User: The target is a TonB C-terminal domain-containing protein from Polaribacter, possibly just one domain of it.

Target sequence: MKKLSIVLVISLMTVFSSFANNNDDKVKEEVNNKLRNKIENLLGDYQNILDNSEEKTSVKFLINRKGEIIVLSVNTNKQNIANYIKTKLNYKRTAIKNVKFLKAYTLPIKFVKE

Starting minibinder: SDFNPKDIVKFEVVEIDGEKMYRFVFKNGQELILDADRFLAVGDDILDDPEVDPKIAEQIRKALEEVKAEQ

Predicted structure:
């Protein structure tokens, strides 16, 4: 019996200024972790869209002032994968404190077929 | 970090496959093309940035009003 496995890989770019405040870096990390967790939950069970053993992509998005995810692009040549991600994420409210509005976030995504 | 309203150097409404799309060009030559729904979702937030070029802001405002009137 195959078990469903959801594997999300988030590439976090931590930019350290030589004189950066460590508290500011911790806040950014917490926001990124919460965004990753929310998006993982929203993507849900993707097994029906997979033809291959795995699909690697990334999503670039903004958060608007209402806290909604606005997908800008999905880095894939497979329209069904892009449409799945757009459908699951667009306009979903995140309710995440300290998120930056109109900041481009990039989340790498790896779908794995069980 | 590559989306900054102050860096918008061109905005235009274009038609792609019979659908109005909302095109932004940035200083670094990158572009962003949004459908009406996503444009509605970010348009007022862009206009709230006081560093957006006033001429571009007026073009965005007019386009946003037209999209709102169609909803």

How does this design sit on the target?

Reply: All structures and outcomes here are computed, so experiments might show something different. The binder's first helix lays Arg38, Ala41 and Val42 against target Ile70, while its Asp45 and Asp48 form salt bridges with target Arg65. In the binder's N-terminal loop, Asp2 pairs with target Lys60, and Phe3 rests on target Leu62 and Leu102. From the binder's third strand, Leu32 meets target Leu72. This is the initial working design.

User: Binder Val42 sits against target Ile70 and Leu102. Explain what Val42→Tyr does to binding.

Reply: It is predicted to impair binding severely. The mutant has no reliable docked arrangement. Valine is compact, and a tyrosine ring probably cannot fit between the helix and these hydrophobic side chains.

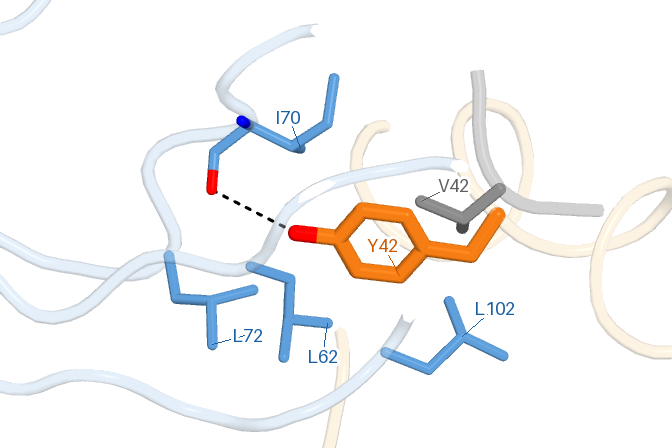
Val42→Tyr near target Leu62, Ile70, Leu72 and Leu102, with the old side chain gray, the new one orange and target residues blue. The close-ups each come from a single predicted structure, whose polar contacts are dashed; a bond that most other predictions lack is treated as absent in the text.

User: Binder Leu34, in the third strand, grazes target Leu72, and helix residue Asp37 grazes target Tyr91. How do Leu34→Ala and Asp37→Ala together alter recognition?

Reply: Predicted recognition worsens greatly, and the binder's placement becomes uncertain. Trimming Leu34 might weaken the binder's own packing, but the effects of the two mutations cannot be separated.

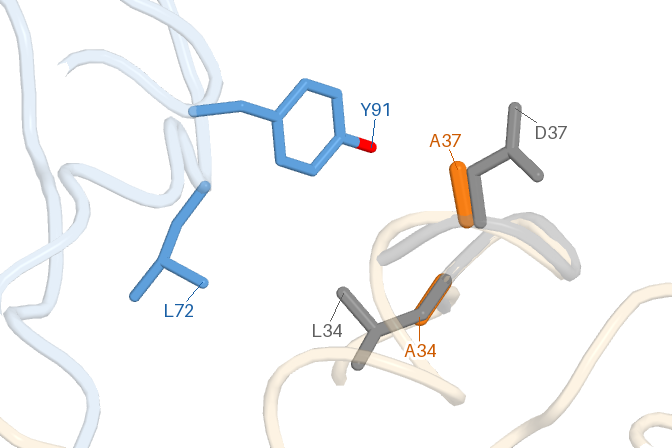
Leu34→Ala and Asp37→Ala laid onto the earlier pose, with target Leu72 and Tyr91.

User: Binder Phe3 lies on target Leu62 and Leu102. What is the expected affinity change for Phe3→Arg?

Reply: A large predicted decrease, with no dependable pose. A charged guanidinium group is likely a poor substitute for an aromatic ring against leucines.

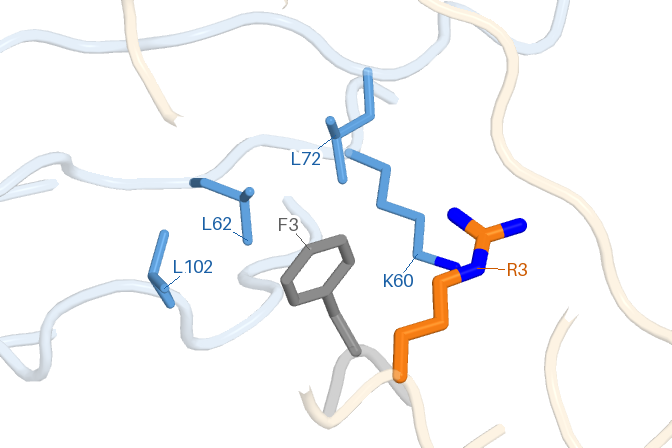
Phe3→Arg laid onto the earlier pose, with target Lys60, Leu62, Leu72 and Leu102.

User: Binder Ala41 touches target Ile70, and its backbone hydrogen-bonds to target Asn64. Relative to the working design, is the Ala41→Ser mutant tighter or looser?

Reply: Looser, the prediction says, and its position on the target is unresolved. Serine could still offer the backbone bond, so the cost may come from putting a hydroxyl against isoleucine, or from serine's weaker preference for helices.

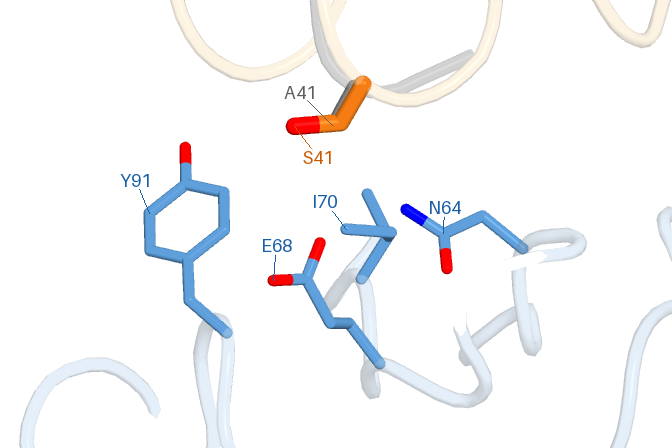
Ala41→Ser near target Asn64, Glu68, Ile70 and Tyr91.

User: Binder Pro5, in the N-terminal loop, only brushes target Leu102. Is Pro5→Phe harmful or helpful?

Reply: Very helpful, by prediction, and this mutant becomes the working design. Phe5 settles against target Leu62. Binder Phe3 leaves Leu62 and Leu102, and binder Asp48 stops resting against target Arg65. The loop seems to rearrange, with the larger side chain at position 5 covering the hydrophobic patch more effectively.

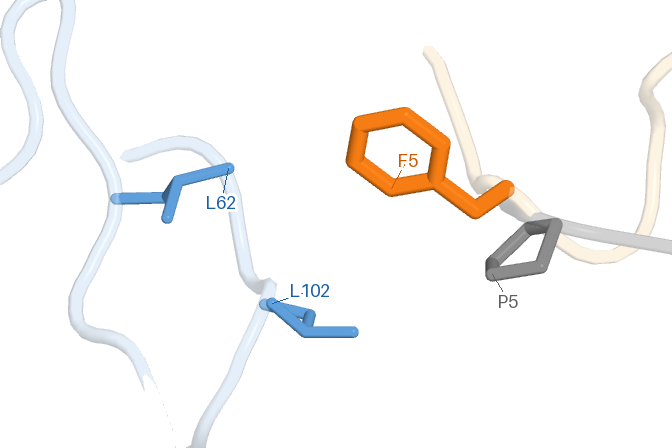
Pro5→Phe near target Leu62 and Leu102.

User: Binder Asp45 now lies against target Arg65 and Leu102 and hydrogen-bonds to the Arg65 backbone. Explain what Asp45→Ser does to binding.

Reply: It sharply impairs predicted binding. Yet Ser45 keeps those contacts and adds a bond from its own backbone to Arg65. Binder Phe3 gains a backbone bond with target Ala104, while binder Val42 loses target Leu102. The contacts hardly explain so large a drop, though removing a negative charge beside arginine may matter.

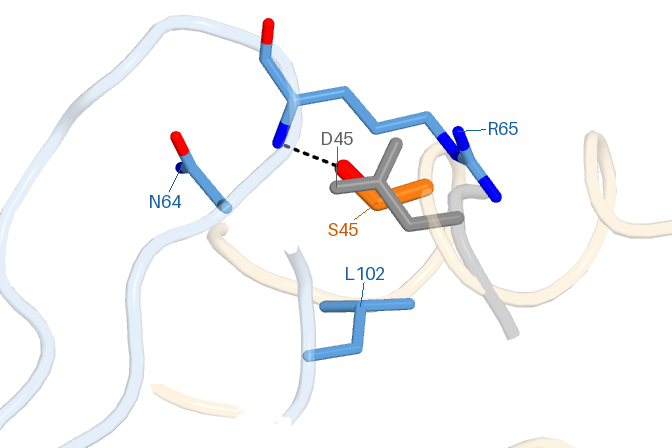
Asp45→Ser near target Asn64, Arg65 and Leu102.

User: Binder Asp2 forms a salt bridge with target Lys60. How does Asp2→Lys alter recognition?

Reply: Modelled recognition becomes much worse, and no convincing complex emerges. Reversing the charge presumably turns attraction to Lys60 into repulsion.

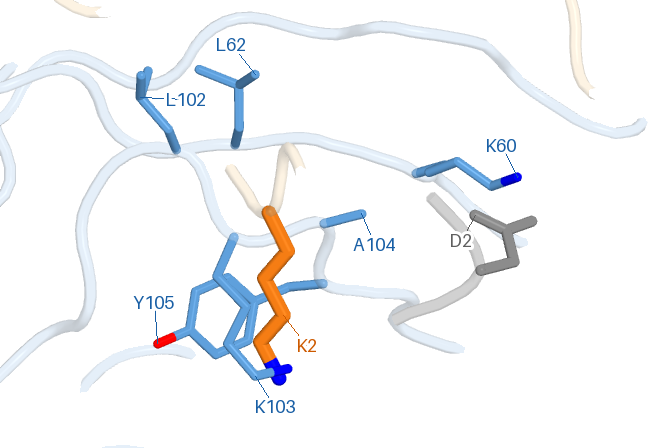
Asp2→Lys laid onto the earlier pose, with target Lys60, Leu62 and Leu102 through Tyr105.

User: Back at binder Asp45, which meets target Arg65 and Leu102, what affinity change is expected for Asp45→Gln?

Reply: A steep predicted decrease, leaving the docking uncertain. Glutamine can hydrogen-bond, but like serine it is neutral. Together, the two mutants suggest that this site prefers aspartate's short, charged side chain.

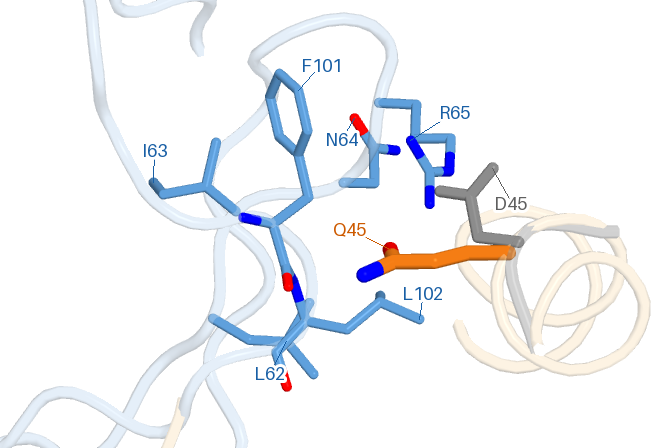
Asp45→Gln laid onto the earlier pose, with target Leu62 through Arg65, Phe101 and Leu102.

User: Binder Asp35, in the loop before the first helix, has no lasting target contact. Is the Asp35→Met mutant tighter or looser than the working design?

Reply: Far looser in the prediction, with no trustworthy placement. Target contacts do not explain this. Aspartates just before a helix often stabilise its start, a job methionine would do poorly.

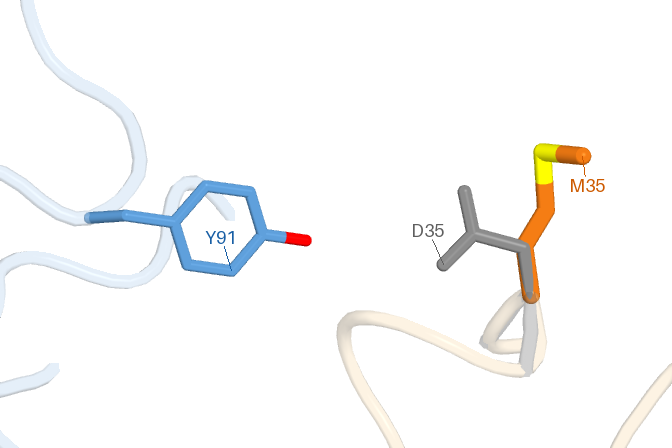
Asp35→Met laid onto the earlier pose, with target Tyr91.

User: Returning to binder Asp2 and its salt bridge with target Lys60, is Asp2→Gln harmful or helpful?

Reply: Harmful, apparently, though the predicted loss is smaller than with lysine. Gln2 gives up the bridge and only skims target Lys103 and Ala104. That order fits a charge effect: negative is best, neutral worse and positive worst.

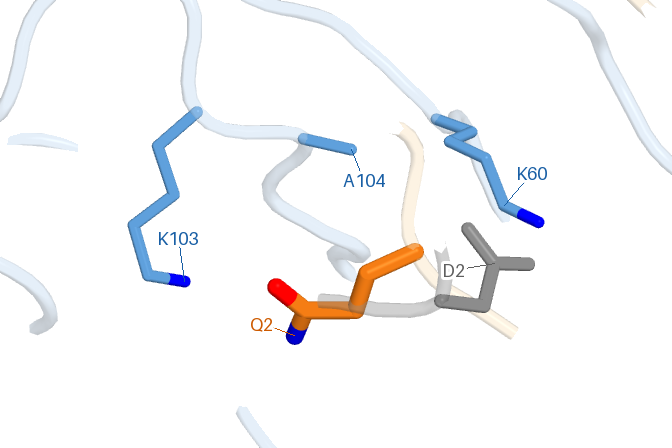
Asp2→Gln near target Lys60, Lys103 and Ala104.

User: Binder Phe5 rests on target Leu62. Explain what Phe5→Leu does to binding.

Reply: It leaves predicted binding about unchanged, so Phe5 stays. Leu5 touches target Leu62 and Leu102 and makes a backbone bond with the latter. Binder Asp2 reaches target Lys103, and binder Phe3 meets target Lys60 and bonds to Ala104 through their backbones. However, binder Val42 and Asp45 both lose Leu102. These shifts may cancel, and position 5 seems to need hydrophobic bulk more than aromaticity.

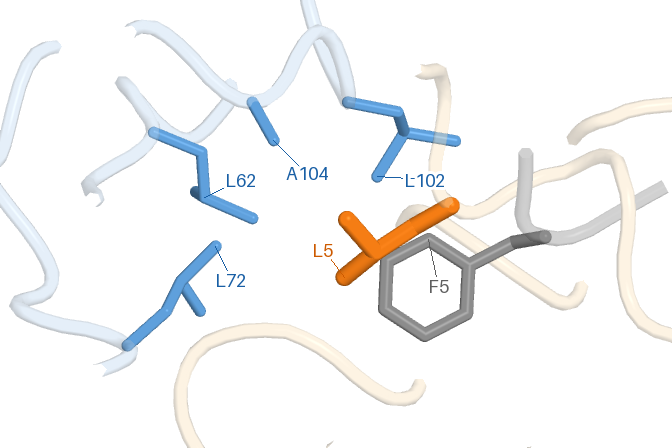
Phe5→Leu near target Leu62, Leu72, Leu102 and Ala104.

User: Binder Asp35 makes no steady contact with the target. How does Asp35→Asn alter recognition?

Reply: Predicted recognition worsens, though less than with methionine. Asn35 also stays clear of the target, so contacts again give no explanation. Asparagine may preserve part of a structural role by keeping aspartate's shape without its charge.

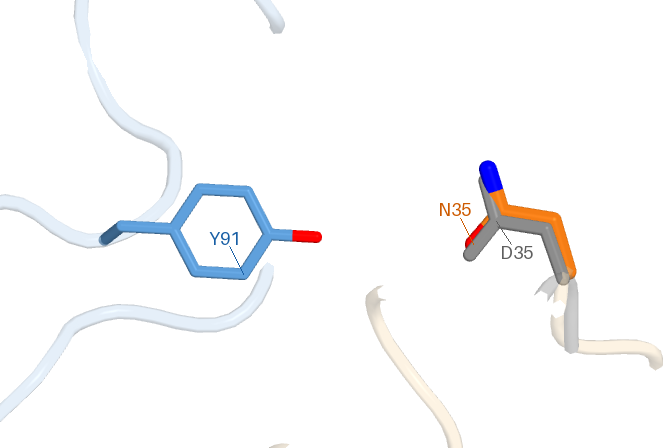
Asp35→Asn, shown with target Tyr91.

User: Binder Asp37 grazes target Tyr91, and binder Val42 now nestles among target Leu62, Ile70 and Leu102. What is the expected affinity change for Asp37→Glu with Val42→Ala?

Reply: A large computed decrease, without a settled pose. Alanine could leave a hydrophobic gap, which together with the tyrosine mutant would suggest a narrow size preference at 42. Glu37 may also contribute, however.

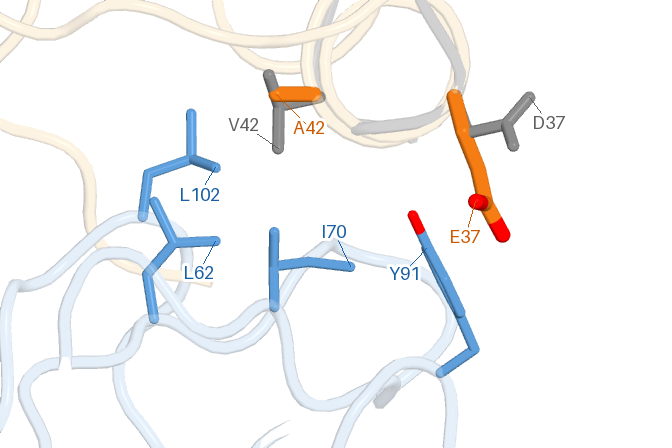
Asp37→Glu and Val42→Ala laid onto the earlier pose, with target Leu62, Ile70, Tyr91 and Leu102.

User: Take binder Asp37 alone, with its light touch on target Tyr91. Is the Asp37→Tyr mutant tighter or looser than the working design?

Reply: Neither, as predicted affinity roughly matches, and Asp37 stays. Tyr37 still only brushes Tyr91, so the added ring appears to find no useful stacking.

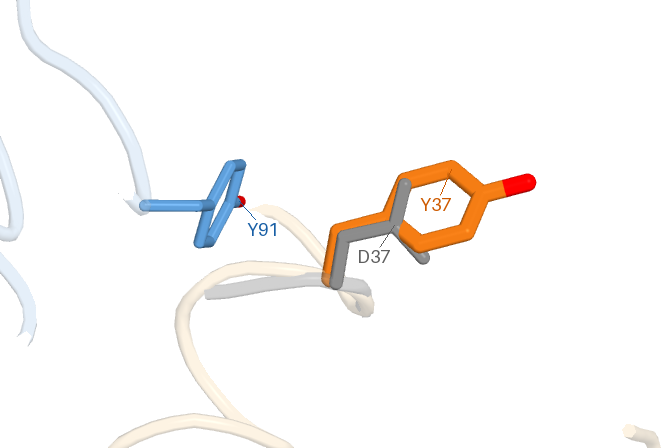
Asp37→Tyr near target Tyr91.

User: At that same glancing contact with target Tyr91, is binder Asp37→Lys harmful or helpful?

Reply: Helpful, according to the prediction, and Lys37 joins the working design. It lies properly against Tyr91, although binder Ala41 loses its contact with that ring. Lysine's flexible hydrocarbon stem and positive tip may both suit an aromatic face. Simply removing the acid seems insufficient, since tyrosine brings no gain.

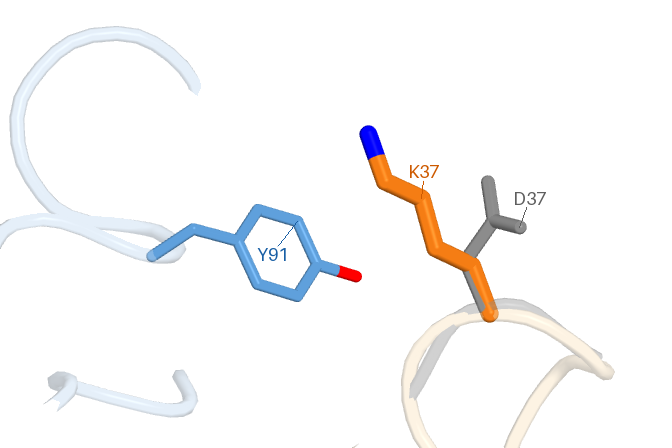
Asp37→Lys near target Tyr91.

User: Binder Asn4 has no stable target contact. Binder Arg38 leans on target Ile70 and Tyr91 and hydrogen-bonds to the backbone of target Val71. Explain what Asn4→Asp with Arg38→Asn does to binding.

Reply: The pair enhances predicted binding, and both are carried forward. Asp4 makes no lasting contact. Asn38 keeps Ile70 and the Val71 bond, and hydrogen-bonds to Tyr91 rather than leaning on it. Binder Ala41 regains Tyr91, while binder Val42 loses target Leu62. The shorter amide may fit better, and the added negative charge may suit this lysine-rich target, but neither mutation can be credited alone.

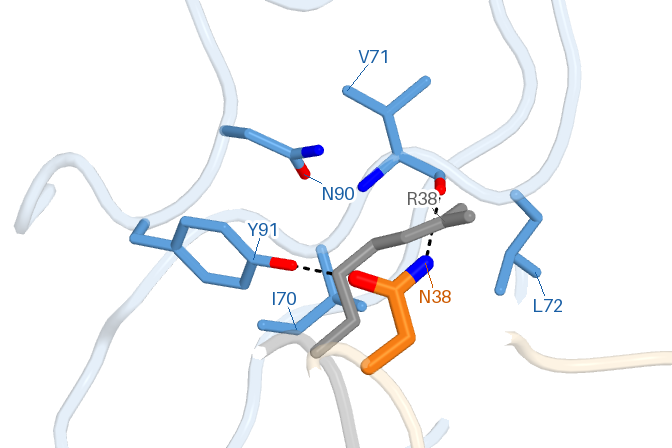
Arg38→Asn near target Ile70, Val71, Leu72, Asn90 and Tyr91.

User: Which design is best overall?

Reply: The one combining Asn4→Asp, Pro5→Phe, Asp37→Lys and Arg38→Asn. It is predicted to bind far better than the start, with a confidently modelled interface in which binder Phe3 rests on target Leu72 and Ala104.

Final sequence: SDFDFKDIVKFEVVEIDGEKMYRFVFKNGQELILDAKNFLAVGDDILDDPEVDPKIAEQIRKALEEVKAEQ

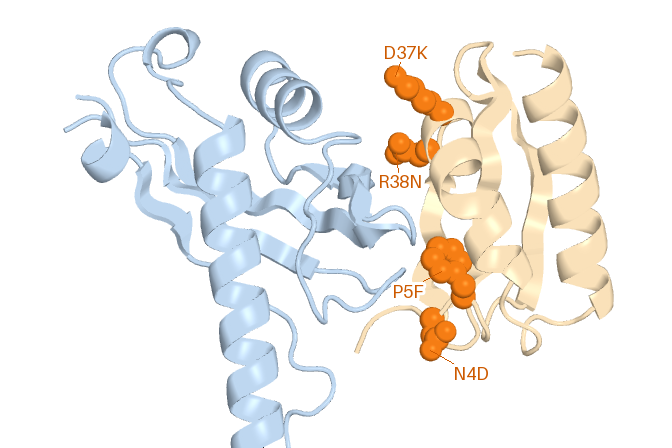
The whole final complex, with the target pale blue, the binder pale orange and side chains that differ from the start as orange spheres.

User: What does this target want from a binder?

Reply: The predictions favor hydrophobic cover for target Leu62, Ile70, Leu72 and Leu102. That means phenylalanine or leucine at binder position 5 and compact Ala41 and Val42 on the helix, supported by Phe3 and Leu32.

Around that patch, they favor aspartate at binder positions 2 and 45, facing target Lys60 and Arg65. Near target Tyr91 they favor Lys37, along with Asn38, which bonds to Tyr91 and the Val71 backbone but is tested only alongside Asp4. Binder Asp35 is worth keeping despite its lack of target contact.

They argue against a bulky ring at 42, a hydroxyl at 41, arginine at 3, and neutralising the aspartates at 2, 35 or 45. A positive charge facing target Lys60 is especially unfavorable.